# Mutating an antibody Fv against a HicB-like antitoxin

A tyrosine on a β-strand marked the binding site, flanked by charged residues and a neighboring helix. It belonged to the target, a protein containing a HicB-like antitoxin domain of a toxin-antitoxin system.

Target sequence: MAKYTIILEPNDPQEGYTIRVPALPGCVTYGRTKKEALARAKEAIEGFIEGLEKAGEPVPEEITPVEMDTVTV

Starting antibody Fv: VH: EVQLLESGGGLVQPGGSLRLSCAASGFTSSPSLLTWVRQAPGKGLEWVSSIDTLDDDTYYADSVKGRFTISRDNSKNTLYLQMNSLRAEDTAVYYCAKSGGGGGPFIGFGLWGRGTLVTVSS VL: DIQMTQSPSSLSASVGDRVTITCRASQSIYGALNWYQQKPGKAPKLLIYAANRLQSGVPSRFSGSGSGTDFTLTISSLQPEDFATYYCQQYDSPLLTFGQGTKLEIK

Modelled complex:
């Protein structure tokens, strides 16, 4: 029952979000709303992990919390 | 195993219209991206349009936006591309493709049709 | 739009050679990159997804590497059936884009 951080990036000017999973590079999906993004991210993450397991590869985990910060330039 | 087959290609004059179909031998209920990719003679691959099977969100390349419409009929396992206001530069083999399989439902187009030729010429 | 640039545009090589093809994205795409192989008159075939993961049924002589903006497809020992055109494709945006292709020819 692992947790994975997702990043939702608005598709402005189009509606919706592109969703990335930092711990799973290349695991990307799309959602119209934040609620849909969570459901789609779950399905995408589960499929990605299944592919890793079937290939006999280690499944990355978020052991260290992902941090978000800002810098003024 | 799922197979894709395109149809509806042909010769059409500039400004004309054409509808392409892509029949599948069994779409799954899993979310996926259904896609049209084209290839002009002697040229590379160009993404045209996609539809997300979960909510029917559609996406278009700038070169076709406003002229082409992607749609699907889930009851018939068929993907469509309605092409209006056709131009010479739309001449290409049009492939349909489906994402899914390895790595999740939205990653990589592992399933492709054989393509259908559209020629736009006076 | 995210532009994808492949290098070289064409390449001649012999059976048994190690071949490297590169793909550069105009902005970071993390690892959201696929590689395809296409032979004349045929549909593309997915080789690599998520930058470095081998698609089922693809020979292990194919490998992918890279992240961010710079990606590489490697064929460790070229076989006669590997002469084809290779395309990279990003999916970090729902507005998908392909590289212009790399044609691999027999020397």
């Amino acid at each position: 029952m692992a947790k994975y951080t997702i990043i939702l990036e608005p598709n402005d000017p189009q509606e919706g979000y592109t969703i990335r999973v930092p711990a799973l590079p290349g695991c990307v999906t799309y959602g119209r709303t934040k609620k849909e993004a969570l459901a789609r991210a779950k399905e995408a993450i589960e499929g990605f992990i299944e592919g890793l397991e079937k290939a006999g590869e280690p499944v990355p985990e978020e052991i260290t919390p992902v941090e978000m910060d800002t810098v003024t330039v | 195993e799922v197979q894709l087959l395109e149809s509806g290609g042909g010769l059409v004059q500039p400004g004309g219209s054409l509808r392409l179909s892509c029949a599948a031998s069994g779409f799954t209920s899993s979310p996926s991206l259904l896609t049209w990719v084209r290839q002009a003679p002697g040229k590379g691959l160009e993404w045209v349009s996609s539809i997300d099977t979960l909510d029917d969100d559609t996406y278009y390349a700038d070169s076709v936006k406003g002229r082409f419409t992607i749609s699907r009929d889930n009851s018939k396992n068929t993907l469509y591309l309605q092409m209006n206001s056709l131009r010479a530069e739309d001449t290409a083999v049009y492939y349909c493709a489906k994402s899914g399989g390895g790595g999740g439902p939205f990653i990589g187009f592992g399933l492709w049709g054989r393509g259908t030729l559209v020629t736009v010429s006076s | 739009d995210i532009q994808m640039t492949q290098s070289p545009s064409s390449l001649s090589a012999s059976v048994g050679d190690r071949v490297t093809i590169t793909c550069r994205a105009s902005q970071s795409i993390y690892g959201a990159l696929n590689w395809y192989q296409q032979k004349p008159g045929k549909a593309p075939k997915l080789l690599i997804y998520a930058a470095n993961r081998l698609q089922s049924g693809v020979p292990s002589r194919f490998s992918g590497s890279g992240s961010g903006t710079d990606f590489t497809l490697t064929i460790s020992s070229l076989q006669p059936e590997d002469f084809a055109t290779y395309y990279c494709q990003q999916y970090d945006s729902p507005l998908l884009t392909f590289g212009q292709g790399t044609k691999l020819e027999i020397k």

Every structure and binding outcome here was predicted by computation, and none was measured. Numbering ran sequentially along each chain. Binder residues were labeled heavy or light, and all others belonged to the target. Each round mutated the template, the best design up to that point.

## Round 1: heavy Ile107Val and light Tyr30Arg

Heavy Ile107 in CDR-H3, which rested on target Phe48, became valine, and light Tyr30 in CDR-L1, which lay against target Arg20, became arginine. The prediction was a worse binder, and the template was kept. The variant could not be placed reliably on the target. Valine may have covered less of Phe48, or the two arginines may have repelled each other.

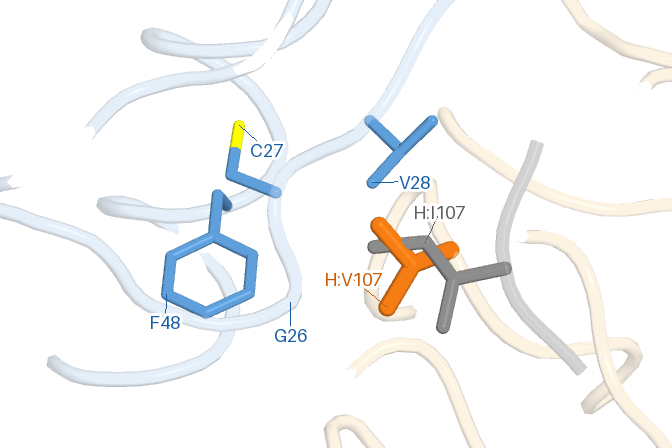
Heavy Ile107Val is shown near Val28 and Phe48, with the old side chain gray, the new one orange and target residues blue. The close-ups each come from a single predicted structure, whose polar contacts are dashed; some don't hold up in repeat predictions, and the text doesn't count them.

## Round 2: heavy Pro31Arg and light Gly31Tyr

Arginine replaced heavy Pro31 in CDR-H1, which contacted target Glu43, and tyrosine replaced light Gly31 in CDR-L1, which grazed Pro25 and Gly26. Modeling suggested that the pair loosened binding, so it was dropped. No dependable arrangement emerged, although either bulky side chain could have crowded its loop.

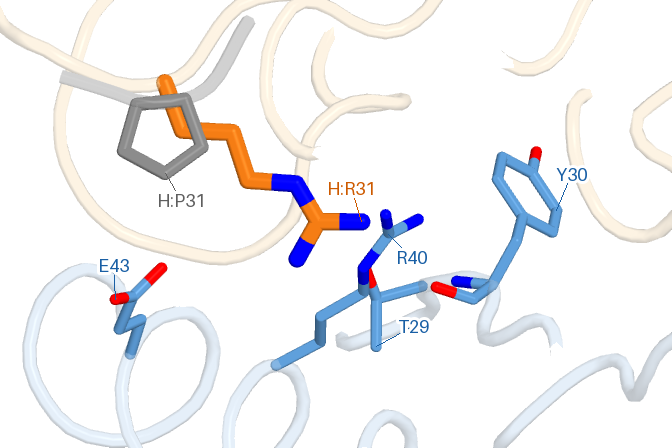
Heavy Pro31Arg is overlaid on the template's pose near target Arg40 and Glu43.

## Round 3: heavy Gly103Pro and light Leu96Tyr

Heavy Gly103 in CDR-H3, which skimmed the target helix at Ala44, Gly47 and Phe48, became proline. Light Leu96 in CDR-L3, just within reach of target Tyr30, became tyrosine. The mutations appeared detrimental to predicted binding and were discarded. The new contacts were uncertain; proline may have forbidden a backbone shape that glycine allowed, or tyrosine may have lacked room.

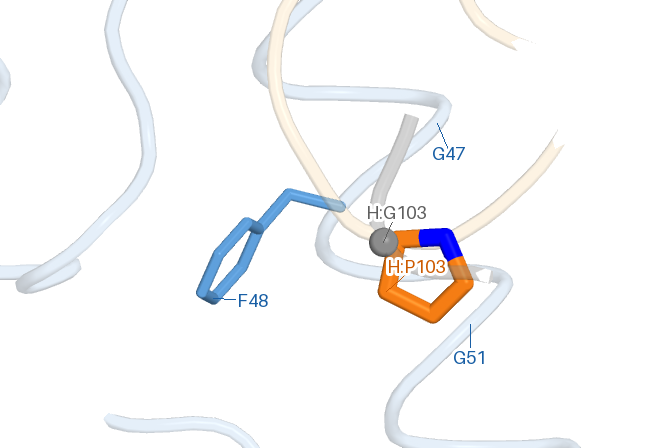
Heavy Gly103Pro is shown beside target Gly47, Phe48 and Gly51.

## Round 4: heavy Asp57Ala and light Pro94Leu

Alanine replaced heavy Asp57 in CDR-H2, a salt-bridge partner of target Arg32, and leucine replaced light Pro94 in CDR-L3, which sat against target Tyr30. As a result, computed affinity decreased, and the template stood. Without a trustworthy model of the complex, reduced contact with Arg32 and a more flexible CDR-L3 both remained possible causes.

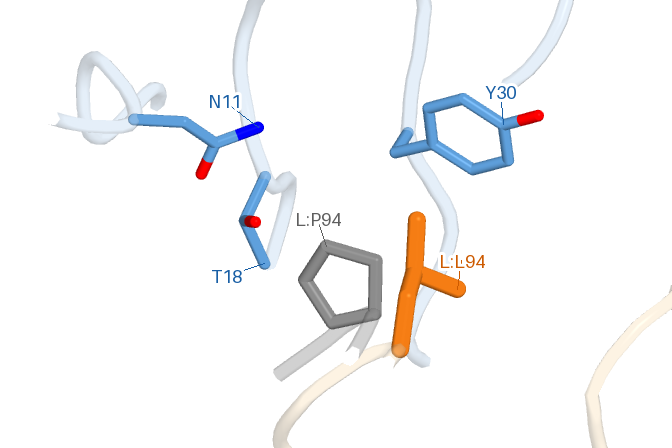
Light Pro94Leu is shown with target Asn11, Thr18 and Tyr30.

## Round 5: heavy Leu54Trp

Heavy Leu54 in CDR-H2, which leaned on Arg40 of the target helix, became tryptophan. The variant was predicted to be a better binder and became the template. Tryptophan kept the Arg40 contact and also reached Glu36, one helical turn away. Charged side chains have nonpolar stems, and the broad indole ring probably covered these more fully than leucine had.

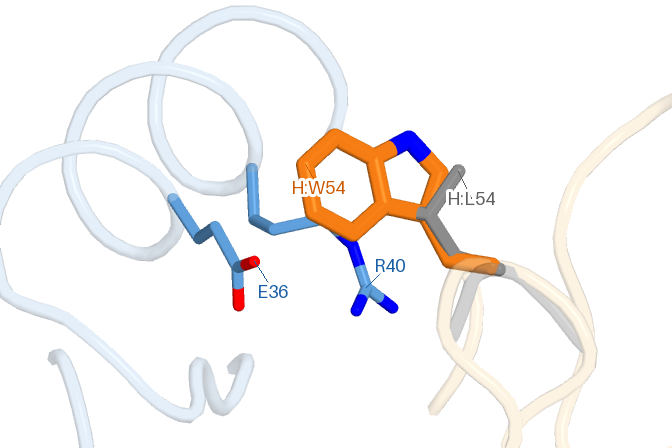
Heavy Leu54Trp is shown against target Glu36 and Arg40.

## Round 6: heavy Phe106Glu

Glutamate replaced heavy Phe106 in CDR-H3, whose ring nestled among target Thr29, Tyr30 and Arg40. The prediction was a far worse binder, which was rejected. No convincing binding geometry was found. Although glutamate can pair with arginine, losing a ring that spanned strand and helix, and stripping water from a new charge, probably cost more than such pairing could repay.

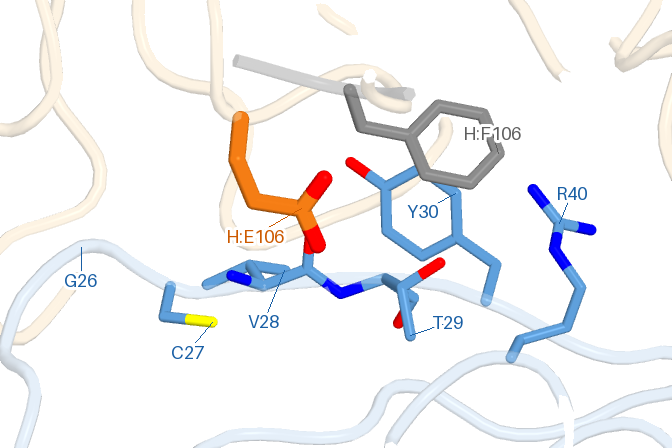
Heavy Phe106Glu is overlaid on the template's pose among target Thr29, Tyr30 and Arg40.

## Round 7: heavy Trp54Leu and heavy Ile107Pro

Heavy Trp54, which covered target Glu36 and Arg40, reverted to leucine, while heavy Ile107, the partner of Phe48, became proline. The modeled complex suggested looser binding, and the template was retained. Leucine held only Arg40, and proline left Phe48 to brush target Val28 and Tyr30, though heavy Asp55 gained contact with Glu36. Reduced packing at either mutated position could have explained the decline.

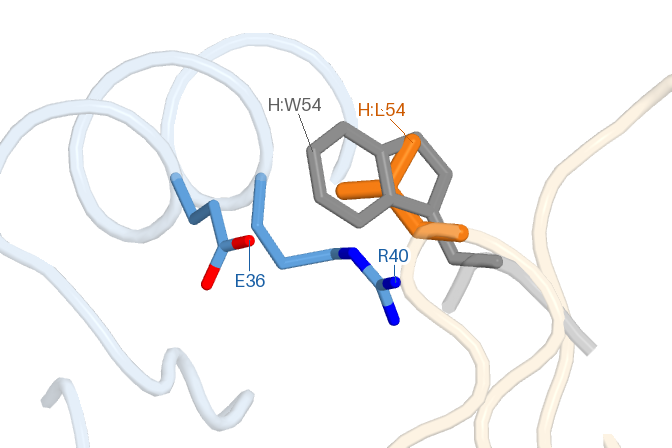
Heavy Trp54Leu is shown with target Glu36 and Arg40.

## Round 8: light Ala32Pro and light Tyr91Glu

Light Ala32 in CDR-L1, in faint contact with target Gly26 and Val28, became proline. Glutamate replaced light Tyr91 in CDR-L3, which packed against both residues, hydrogen-bonded to the Gly26 backbone and used its own backbone to bond with target Tyr30. The pair appeared severely detrimental to predicted binding and was set aside. The variant's placement was unresolved. A carboxylate probably suited this uncharged patch poorly, and proline may also have distorted CDR-L1.

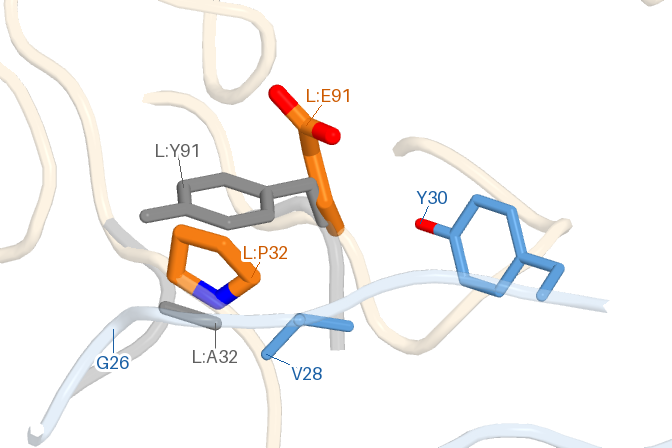
Light Tyr91Glu and Ala32Pro are overlaid on the template's pose near target Gly26, Val28 and Tyr30.

## Round 9: heavy Asp57Pro and light Ser93Gln

Proline replaced heavy Asp57, which lay against target Arg32 and paired with its charge. Glutamine replaced light Ser93 in CDR-L3, whose backbone hydrogen-bonded to target Tyr30. As a result, computed affinity increased, and both mutations entered the template.

Proline still touched Arg32, while glutamine only skirted target Asn11, Asp12, Thr18, Arg20 and Tyr30. Elsewhere, heavy Asp55 formed a salt bridge with Arg32, heavy Trp54 reached Ala39, and the backbone of light Asp92 hydrogen-bonded to Thr18. The benefit may therefore have come from neighbors settling differently, and neither mutation could be credited alone.

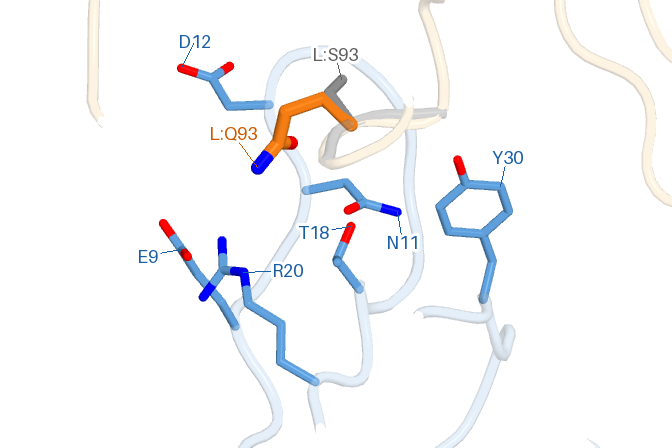
Light Ser93Gln is shown near target Asn11, Asp12, Thr18, Arg20 and Tyr30.

## Round 10: heavy Trp54Leu and heavy Pro105Phe

Heavy Trp54, now spanning target Glu36, Ala39 and Arg40, became leucine, and heavy Pro105 in CDR-H3, which grazed Glu43, became phenylalanine. The variant was predicted to be a much poorer binder, and the template stayed. Leucine retained only Arg40, and phenylalanine scarcely met Glu43 and Ala44. Heavy Asp55 lost its bridge to Arg32 and heavy Ile107 its packing on Phe48, suggesting a disturbance across both loops.

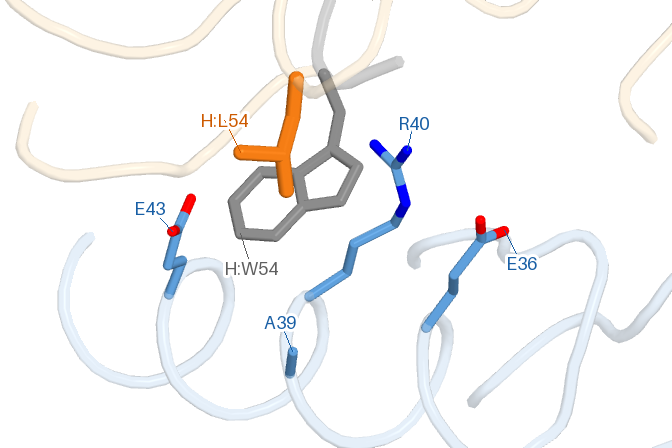
Heavy Trp54Leu is shown beside target Glu36, Ala39, Arg40 and Glu43.

## Round 11: light Tyr30Arg and light Arg53Trp

Light Tyr30, resting on target Arg20, became arginine. Tryptophan replaced light Arg53 in CDR-L2, which contacted Leu52 and formed a salt bridge with Glu57. Modeling suggested that the pair greatly loosened binding, and neither mutation was kept. The new contacts could not be assigned with confidence. Tryptophan could not supply the salt bridge, and an arginine near Arg20 again risked repulsion, so both may have contributed.

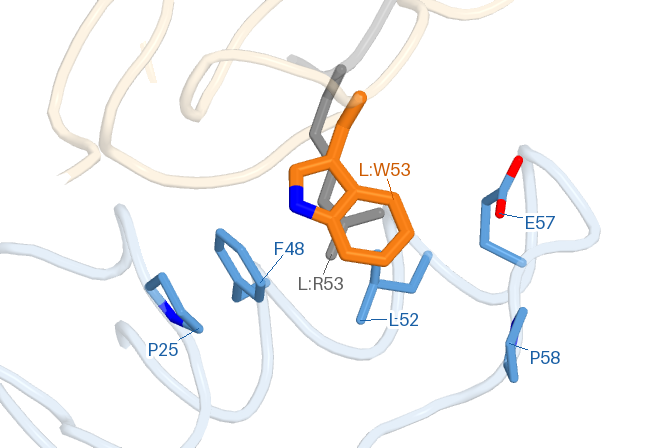
Light Arg53Trp is shown with target Phe48, Leu52 and Glu57.

## Round 12: heavy Pro57Tyr

Heavy Pro57, which touched target Arg32, became tyrosine. The mutation appeared highly beneficial to predicted binding and joined the template. Tyrosine packed against both Glu15 and Arg32, and Arg32 gained a salt bridge from heavy Asp52 and a hydrogen bond from heavy Tyr59. Aromatic rings associate well with arginine's flat, charged end, so tyrosine may have steadied Arg32 where these neighbors could engage it.

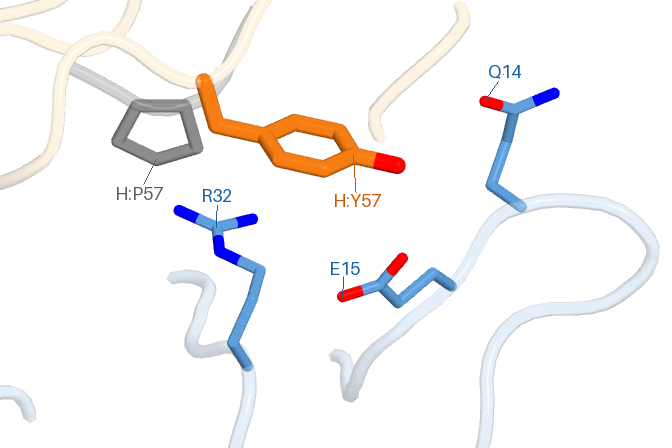
Heavy Pro57Tyr is shown with target Gln14, Glu15 and Arg32.

## Round 13: heavy Phe106Thr and light Ala32His

Threonine replaced heavy Phe106, set among target Thr29, Tyr30 and Arg40, and histidine replaced light Ala32, at the fringe of Gly26 and Val28. Computed affinity fell sharply as a result, and the template was unchanged. Threonine kept target Thr29 and Tyr30 and hydrogen-bonded to the Val28 backbone, but lost Arg40. Histidine pressed against Arg20, Gly26 and Val28, while light Ala50 parted from Phe48. The new contacts apparently could not offset the missing ring, crowding by histidine, or both.

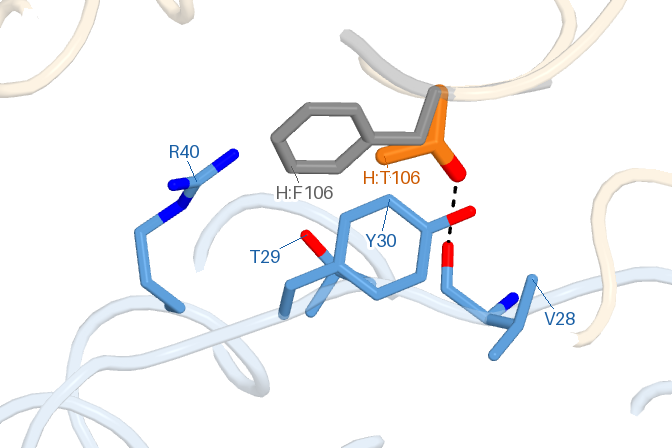
Heavy Phe106Thr is shown among target Val28, Thr29, Tyr30 and Arg40.

## Round 14: heavy Trp54Leu

Heavy Trp54, lying across target Glu36, Ala39 and Arg40, reverted to leucine with no accompanying mutation. The variant was predicted to bind more poorly than the template, so tryptophan stayed. Leucine reached Glu36 and Arg40 but missed Ala39. This single reversal supported the inference from round 5 that broad coverage of the helix mattered.

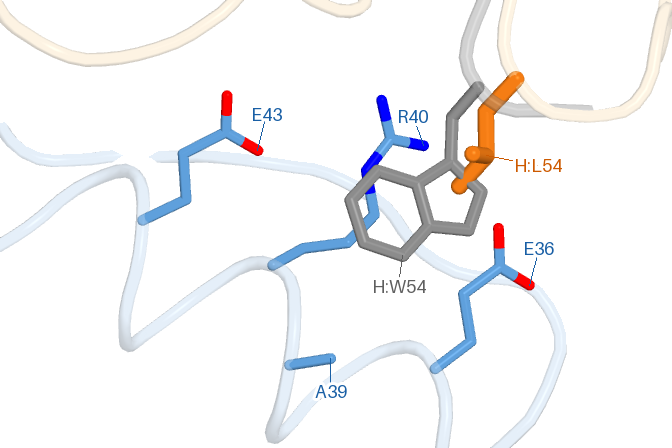
Heavy Trp54Leu is shown against target Glu36, Ala39, Arg40 and Glu43.

## Round 15: light Tyr30Leu

Leucine replaced light Tyr30, which lay along target Arg20. The prediction was a far worse binder, and it was discarded. Leucine made only glancing contact with Arg20, Pro25 and Gly26, and light Asp92 lost its backbone hydrogen bond to Thr18. Hydrophobicity alone seemed insufficient: the flat ring probably both engaged Arg20 and helped seat the adjacent CDR-L3.

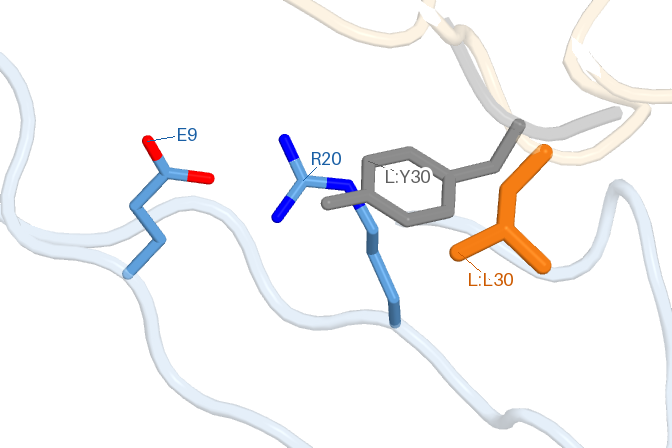
Light Tyr30Leu is shown near target Glu9 and Arg20.

## Round 16: light Gly31Gln

Light Gly31, which just brushed target Gly26, became glutamine. The modeled complex suggested essentially unchanged binding, and the template kept its glycine. Glutamine packed against Pro25, but this contact may only have repaid the cost of ordering a flexible side chain.

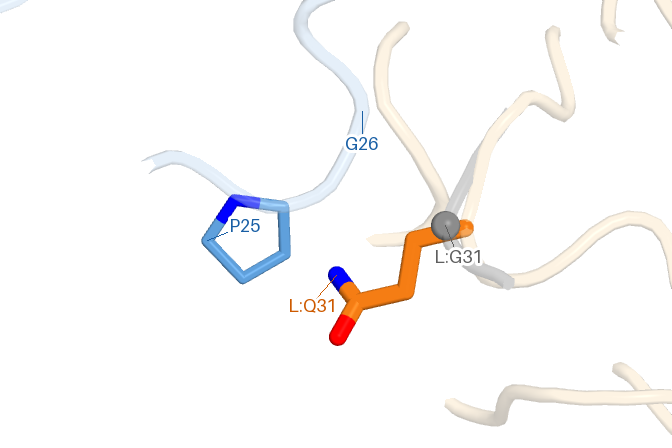
Light Gly31Gln is shown beside target Pro25 and Gly26.

## The final design: heavy Leu54Trp, heavy Asp57Tyr and light Ser93Gln

The template from round 12 was the best overall. It had a confidently modeled interface and was predicted to bind far better than the starting Fv.

Final sequence: VH: EVQLLESGGGLVQPGGSLRLSCAASGFTSSPSLLTWVRQAPGKGLEWVSSIDTWDDYTYYADSVKGRFTISRDNSKNTLYLQMNSLRAEDTAVYYCAKSGGGGGPFIGFGLWGRGTLVTVSS VL: DIQMTQSPSSLSASVGDRVTITCRASQSIYGALNWYQQKPGKAPKLLIYAANRLQSGVPSRFSGSGSGTDFTLTISSLQPEDFATYYCQQYDQPLLTFGQGTKLEIK

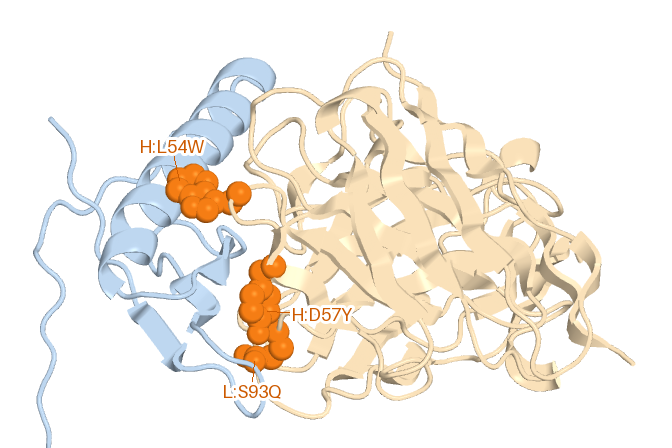
The final complex is shown with the target pale blue, the binder pale orange and the side chains that differ from the start as orange spheres.

## What the predictions favored

The predictions favored aromatic side chains against the target's arginines. Single mutations supported tryptophan at heavy 54 over Glu36, Ala39 and Arg40, tyrosine at heavy 57 against Arg32, phenylalanine at heavy 106 between the strand and Arg40, and tyrosine at light 30 against Arg20. Around these rings, the acidic heavy Asp52, heavy Asp55 and light Asp92 supplied salt bridges.

Paired mutations gave less direct support for keeping light Tyr91 on Gly26 and Val28, hydrophobic heavy Ile107 on Phe48, and positively charged light Arg53 near Glu57. The changes to avoid were chiefly replacements of the interface rings with smaller or charged side chains. New prolines in CDR-H3 or CDR-L1 also accompanied weaker predicted binding, although none was tested alone.